Tuning a nanobody against a DUF6908 domain

A cysteine on a helix sat in the middle of this binding site, with a methionine one turn away and aspartates close by. The target was a DUF6908 domain-containing protein from the PVC group, and the binder was a nanobody. All structures here were modeled, so every effect on binding is a prediction, not a measurement.

Target sequence: MKALNKNTQAILDRLIAIAKAGGGHTKIDNAPGHFMAACVEIIGKVDGHNDLVSVAHYGEQNGDAMRDPDIVFEVSEIHAWPISYRNDYMGINNEAVEYDENGMFHGCRRKMQADITDCANMLLRNIAAQQGI

Starting nanobody: QVQLQESGGGLVQPGGSLRLSCAASGRISSDSSMSWFRQAPGKEREFVAVAMSGLNARFYADSVQGRFTVSRDDAKNTVYLQMNSLKPEDTAVYYCAIRPGYGLPERVLYWGQGTQVTVSA

Backbone model:
């Protein structure tokens, strides 16, 4: 799996800390009207102990929340990897890493996962610049 | 302002290939993306493919995955769509679009005028 850049990993770590302080979720909206809020949520666990963390921007279409995008990360003490990319405006739901019914690693689409990592580096870098984190 | 000019559409037989081009005039932000959409007669416009600015990441609609390849030449501000193994259901007007980078509230900044692709026996 392709890992985040060092600086991007640090951004994600800060976002996770804010979400944990907020009871497992946060909405960071320091520039309303200029930039979309960054929504960060701890949404589950895999491999028995690794958190799943969603980092997303939401738009709205006909009253429905629209992910633009939603990138989910598997987070351990050592590594964080993006595992999925969703964009509701494009109809994209790319799940690069699969888990079995027990939440254990089952497989990885390695090129797709690496492409999502490249997008995740850009997303997190933009959030840090836009939100002052 | 950015203007987009699509080219490369035409009539092709099933199983054939076409390459679409879209040249942008004006400045594009370094984190914007260039996309292809299409609209078949009587249907809503649908996403086809996106090339992320400054990255190797490419995403595709399920219906074209493995048959279409999107690429871009940043020096020419041009995005391409290589369409292989074309099917009659690929018949549509194909539009080039520029989308903002992550975290910007506008969804699509600029649209091209479209180029017709017809796949017919």
């Amino acid at each position: 799996m392709k890992a985040l850049n060092k600086n991007t990993q640090a951004i994600l770590d800060r976002l996770i800390a804010i979400a944990k302080a907020g009871g497992g979720h946060t909405k960071i909206d320091n520039a309303p009207g200029h930039f979309m809020a960054a929504c960060v949520e701890i949404i589950g666990k895999v491999d028995g102990h690794n958190d799943l963390v969603s980092v997303a921007h939401y738009g709205e279409q006909n009253g429905d929340a629209m992910r633009d995008p939603d990138i989910v990360f598997e987070v351990s003490e050592i590594h964080a990897w993006p595992i999925s990319y969703r964009n509701d405006y494009m109809g994209i739901n790319n799940e690069a890493v699969e888990y079995d019914e027990n939440g254990m690693f089952h497989g990885c689409r390695r090129k797709m996962q690496a492409d999502i990592t490249d997008c995740a580096n850009m997303l997190l870098r933009n959030i840090a610049a836009q939100q002052g984190i | 302002q950015v203007q987009l000019q699509e080219s490369g559409g035409g009539l092709v037989q099933p199983g054939g290939s076409l390459r679409l081009s879209c040249a942008a005039s004006g400045r594009i932000s370094s984190d914007s993306s260039m996309s292809w959409f299409r609209q078949a007669p009587g249907k809503e416009r649908e996403f086809v493919a996106v090339a992320m600015s400054g990255l190797n990441a490419r995403f595709y609609a399920d219906s074209v995955q493995g048959r279409f390849t999107v690429s871009r030449d940043d020096a020419k501000n041009t995005v391409y769509l290589q369409m292989n193994s074309l099917k009659p259901e690929d018949t549509a007007v194909y539009y080039c679009a520029i989308r903002p980078g992550y975290g910007l509230p506008e969804r699509v900044l600029y649209w091209g005028q479209g180029t017709q692709v017809t796949v017919s026996a």

Numbering runs sequentially along each chain and follows no antibody scheme. At the start, the nanobody's CDR2 lay against the target helix carrying C119 and M122, while CDR3 reached from that helix to the target's F35, M36 and D68. Substitutions below are always in the nanobody, and each round was compared with the current lead, initially the starting design.

Round 1 combined D31→N in CDR1 with Y102→F in CDR3. D31 had hydrogen-bonded to the target's N126. Y102 had packed against target P69, C119, M122 and L123, hydrogen-bonded to Y85, and bonded through its backbone to N126 and Q130. Predicted binding improved, and the variant became the current lead. F102 kept everything but the Y85 bond, while N31 only grazed the target's M122 and N126. The hydroxyl was apparently dispensable in this greasy spot, though either substitution could have supplied the gain.

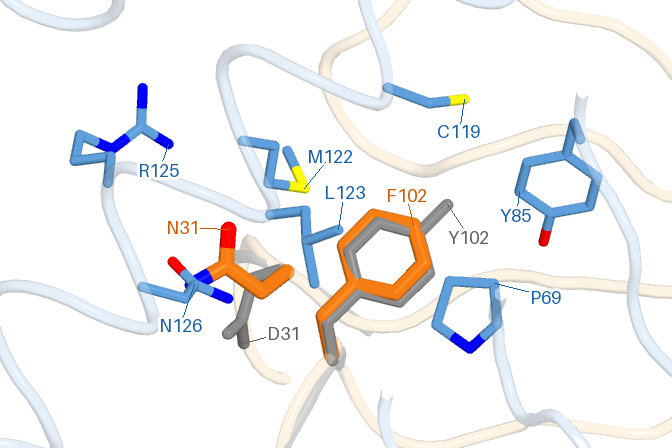
Y102→F and D31→N near target Y85, C119, M122 and N126, with old side chains gray, new ones orange and target residues blue. In every panel, a dashed line is a polar contact in that particular model; only those that persist from model to model count as bonds in the text.

Round 2 tried N31→H and, in CDR2, L55→H. N31 had been a marginal contact, whereas L55 had rested on the target's D118, C119 and M122. The pair was predicted to be harmful and was dropped. H31 brushed target N126, and H55 kept only D118. A polar ring was probably a poor cover for the two sulfur-containing side chains.

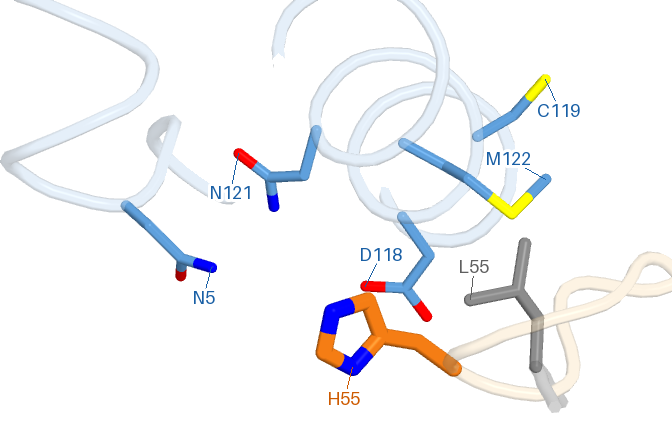
L55→H beside target D118, C119 and M122.

In round 3, L55→F came with A57→V. Both sat on the target helix, L55 over D118, C119 and M122, and A57 against D115. This was computed to be strongly unfavorable. No reliable pose emerged, so crowding by the larger side chains was only a guess.

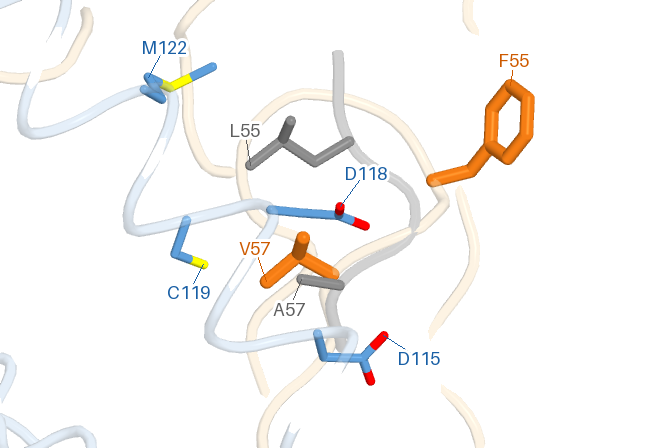
L55→F and A57→V laid onto the earlier pose, near target D115, D118, C119 and M122.

Round 4 paired L55→F, at that same helix contact, with P105→R in CDR3, where proline had just skimmed the target's H34 and M36. Predicted binding was greatly reduced. R105 formed a salt bridge with target D29, packed and hydrogen-bonded at P32, and paired backbones with H34. However, F55 had no stable contact and the nanobody shifted, pulling R99 off the target's M90 and F102 off C119 and N126. The new loop contacts seemingly could not offset a weaker hold on the helix.

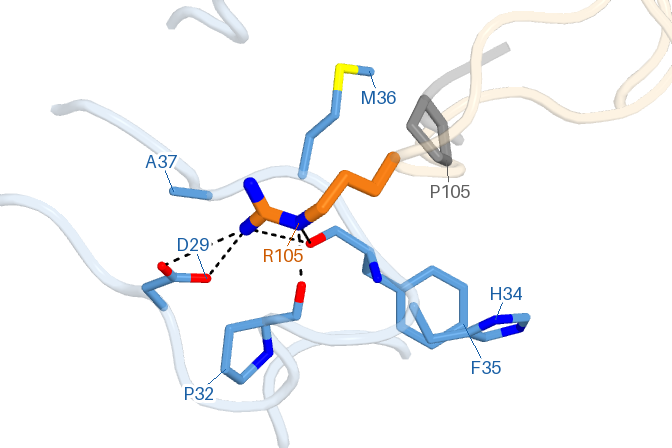
P105→R near target D29, P32 and H34.

Round 5 made F59→Y in CDR2 and F102→I. F59 had packed on the target's Y85, I92 and C119, and F102 on P69, C119, M122 and L123. The predicted harm was large, and the model could not place the variant with confidence. An added hydroxyl may have disturbed one hydrophobic contact, or the loss of a ring the other.

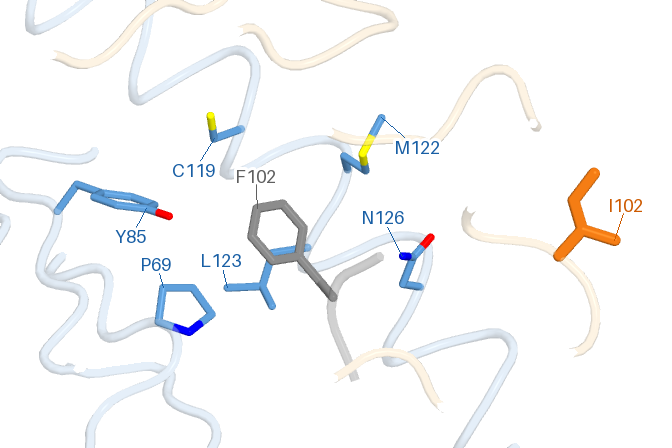
F102→I laid onto the earlier pose, among target P69, C119, M122 and L123.

Round 6 brought L55→I and R58→Y. L55 had covered target D118, C119 and M122, while R58 had scarcely reached D115. The result was computed to be unfavorable, so the current lead stayed. I55 kept leucine's partners, Y58 grazed target K111 and D115, and the nanobody's F59 gained I116. These contacts did not explain the decline.

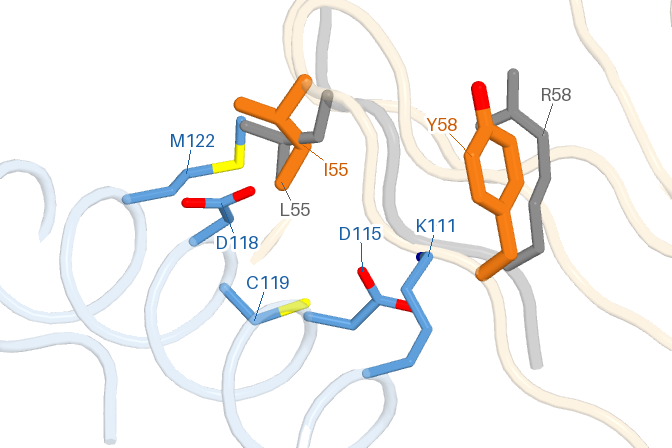
L55→I and R58→Y near target K111, D115, D118, C119 and M122.

Round 7 combined R58→Y, at the fringe of target D115, with R99→N in CDR3. R99 had formed a salt bridge with the target's D68 and packed on M90. Predicted binding fell sharply. There was no trustworthy pose to inspect, but a short, neutral asparagine cannot make that salt bridge, which was a plausible cause.

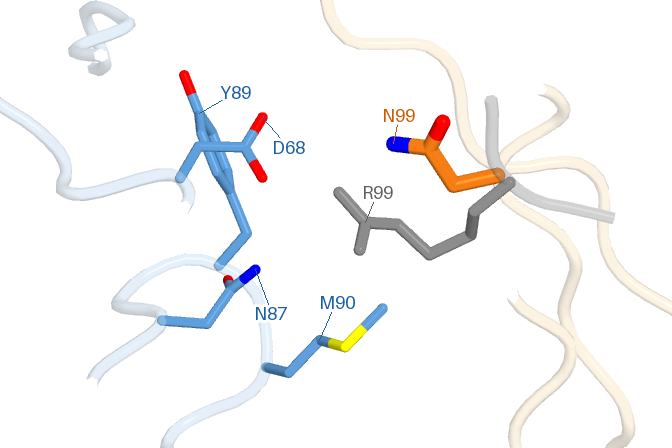
R99→N near target D68, Y89 and M90.

Round 8 tested M52→F in CDR2 with P105→E. M52 had packed on the target's C119, and P105 had lightly touched H34 and M36. The pair was predicted to be helpful and was carried forward. F52 stayed on C119. E105 lay along target G33 through M36, hydrogen-bonding to the G33 backbone and pairing backbones with H34, despite the like charge of nearby D29. The nanobody's F59 gained target I116, while R99 lost M90 and F102 lost C119 and its N126 bond. Replacing proline supplies a backbone NH, which may have helped, but R105 had paired with H34 too, so that bond alone guaranteed nothing. F52 may also have contributed.

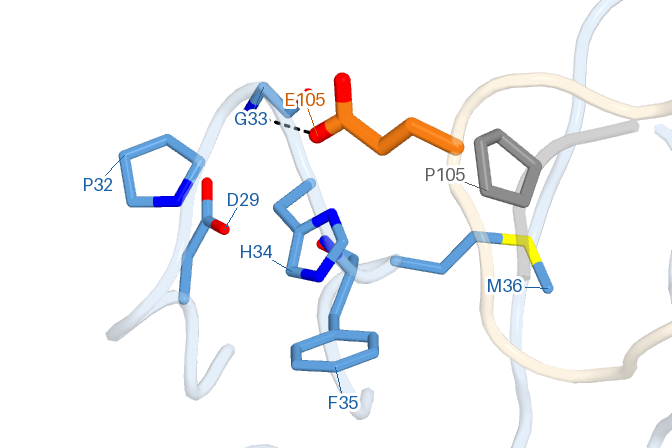
P105→E along target G33, H34, F35 and M36, with D29 nearby.

Round 9 introduced M34→R in the nanobody's CDR1 and G101→N in CDR3. Neither old residue had touched the target consistently. The change was computed to be favorable, giving a new current lead. Neither new residue made a lasting contact either, so any benefit was presumably indirect, perhaps through loop shape.

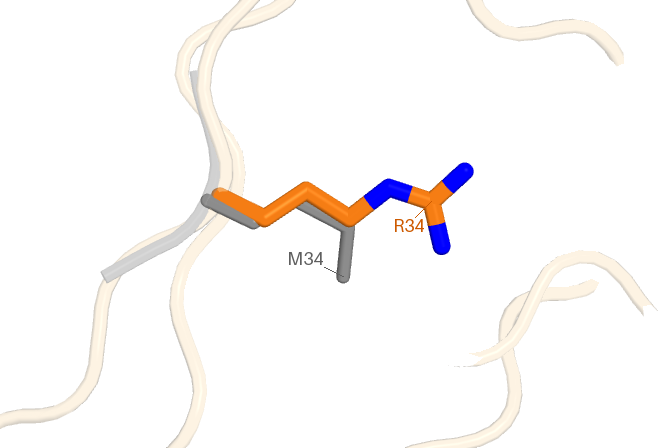
The nanobody's M34→R, with no target residue close enough to draw.

Round 10 made A57→N and E105→S. A57 had sat against target D115, and E105 along G33, H34 and F35. Predicted binding was much reduced, with no dependable pose. Asparagine may have been too large beside the helix, or serine too short to replace glutamate's contacts.

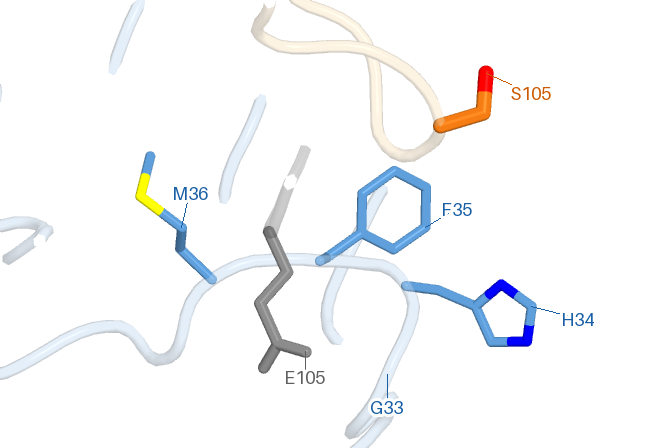
E105→S laid onto the earlier pose, beside target G33, H34, F35 and M36.

Round 11 shortened two neighbors through R58→A and F59→V. R58 had only brushed target D115, but F59 by then spanned Y85, I92, D115, I116 and C119. This was predicted to be very harmful. V59 kept only Y85 and I92, and A58 grazed D115 and C119. The nanobody's L55 lost target C119 and M122, and A57 moved from D115 to C119. New bonds from nanobody Y60 to target N94 and from nanobody D62 to target R109 did not compensate. Valine was probably too small to bridge the target's strands and helix.

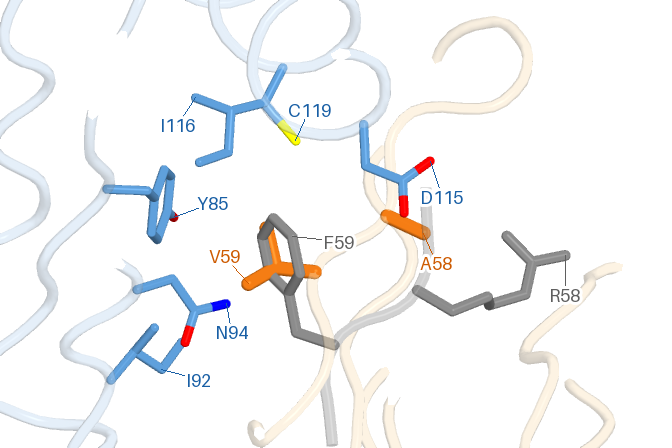
F59→V and R58→A near target Y85, I92, D115, I116 and C119.

Round 12 paired L55→Y, over target D118, C119 and M122, with G103→Y in CDR3, where glycine had made a backbone hydrogen bond with target M36. The computed effect was heavily unfavorable. Y55 kept only M122, Y103 kept the M36 bond and packed on target F35, N126 and Q130, and both tyrosines hydrogen-bonded to N126. The nanobody's F37 gained target M90, but N31 lost its hydrogen bond to N126 and F102 its bond to Q130. The bulky rings appeared to displace existing contacts.

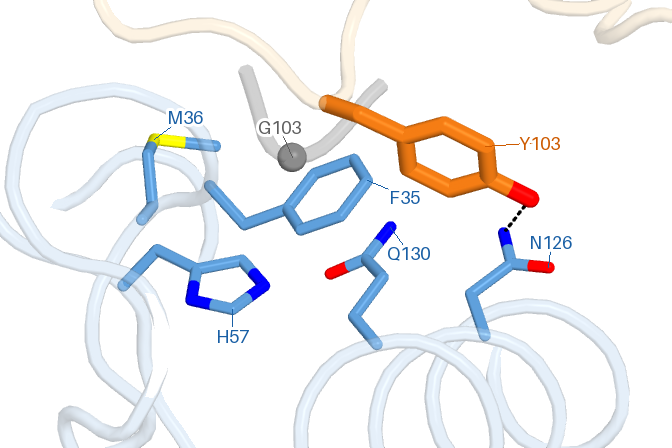
G103→Y near target F35, M36, N126 and Q130.

Round 13 made L104→F and R107→S in CDR3. L104 had packed on the target's F35, while R107 had formed a salt bridge with D68 and leaned on Y89. Predicted binding dropped steeply. F104 touched target H34 as well as F35, but S107 held nothing steadily. The nanobody's F59 lost target I92, and F37 gained M90. As in round 7, removing an arginine from D68 was the likeliest cause.

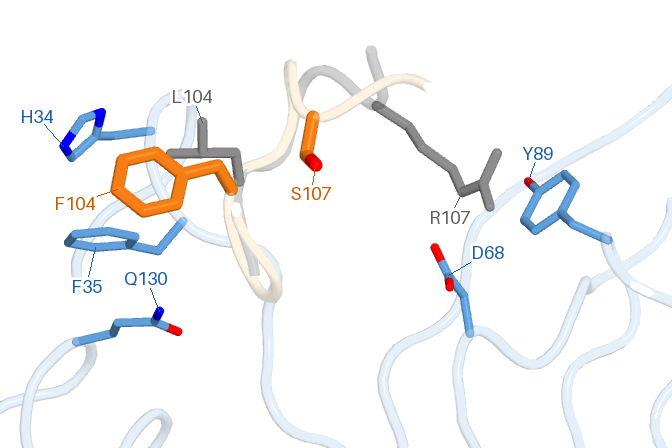
L104→F and R107→S near target H34, F35, D68 and Y89.

Round 14 trimmed two leucines with L55→V and L104→G. L55 had covered target D118, C119 and M122, and L104 had rested on F35. The variant was computed to be far less favorable. V55 no longer reached C119, and G104 left F35, merely grazing M36 and D68. The nanobody's N31, F102 and G103 lost their bonds to target N126, Q130 and M36, respectively. Extra packing on target M90 and a salt bridge to target R109 did not make up for it. Less hydrophobic surface and a floppier CDR3 may both have mattered.

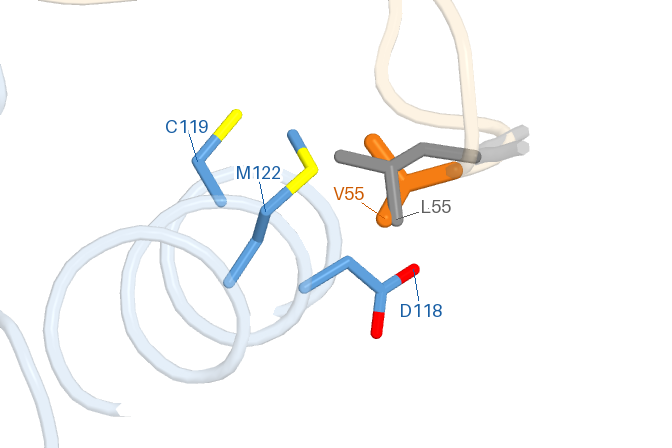
L55→V beside target D118, C119 and M122.

Round 15 tried A57→Y, against target D115, and E105→W, along target G33, H34 and F35. The pair was predicted to be severely harmful. No convincing pose was found, and either large ring might have failed to fit.

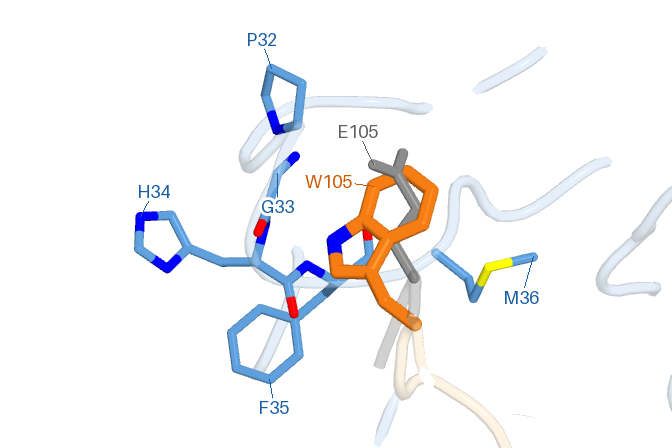
E105→W laid onto the earlier pose, beside target P32 through M36.

The best design was therefore the one from round 9, carrying D31→N, M34→R, M52→F, G101→N, Y102→F and P105→E. Its predicted binding was greatly improved over the start, and its interface was modeled with confidence.

Final nanobody: QVQLQESGGGLVQPGGSLRLSCAASGRISSNSSRSWFRQAPGKEREFVAVAFSGLNARFYADSVQGRFTVSRDDAKNTVYLQMNSLKPEDTAVYYCAIRPNFGLEERVLYWGQGTQVTVSA

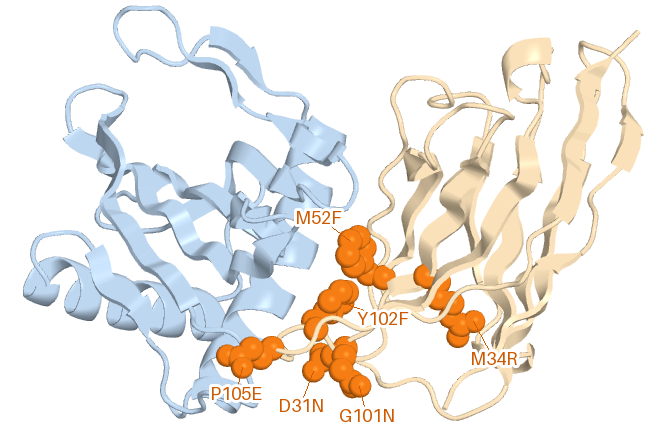
The final complex, with the target pale blue, the nanobody pale orange and the side chains that differ from the start as orange spheres.

Because substitutions came in pairs, each single-position preference remains an inference. The predictions favored hydrophobic cover for the target's C119 and M122, supplied by nanobody F52, L55 and F102, with F59 bridging that helix to target Y85 and I92. Nanobody F47 and V50 covered target M90. Every variant that replaced leucine at nanobody position 55 or enlarged the alanine at 57 fared worse.

Around that core, the predictions favored keeping nanobody R99 and R107 on the target's D68, and N31 within reach of target N126. Along the target's G33 to M36 loop, they favored glycine at nanobody position 103 and glutamate at 105, both pairing with the target backbone, and leucine at 104 against F35. The things to avoid were shrinking the hydrophobic anchors, removing the arginines at D68, and adding bulky rings at nanobody positions 55, 57, 103 or 105.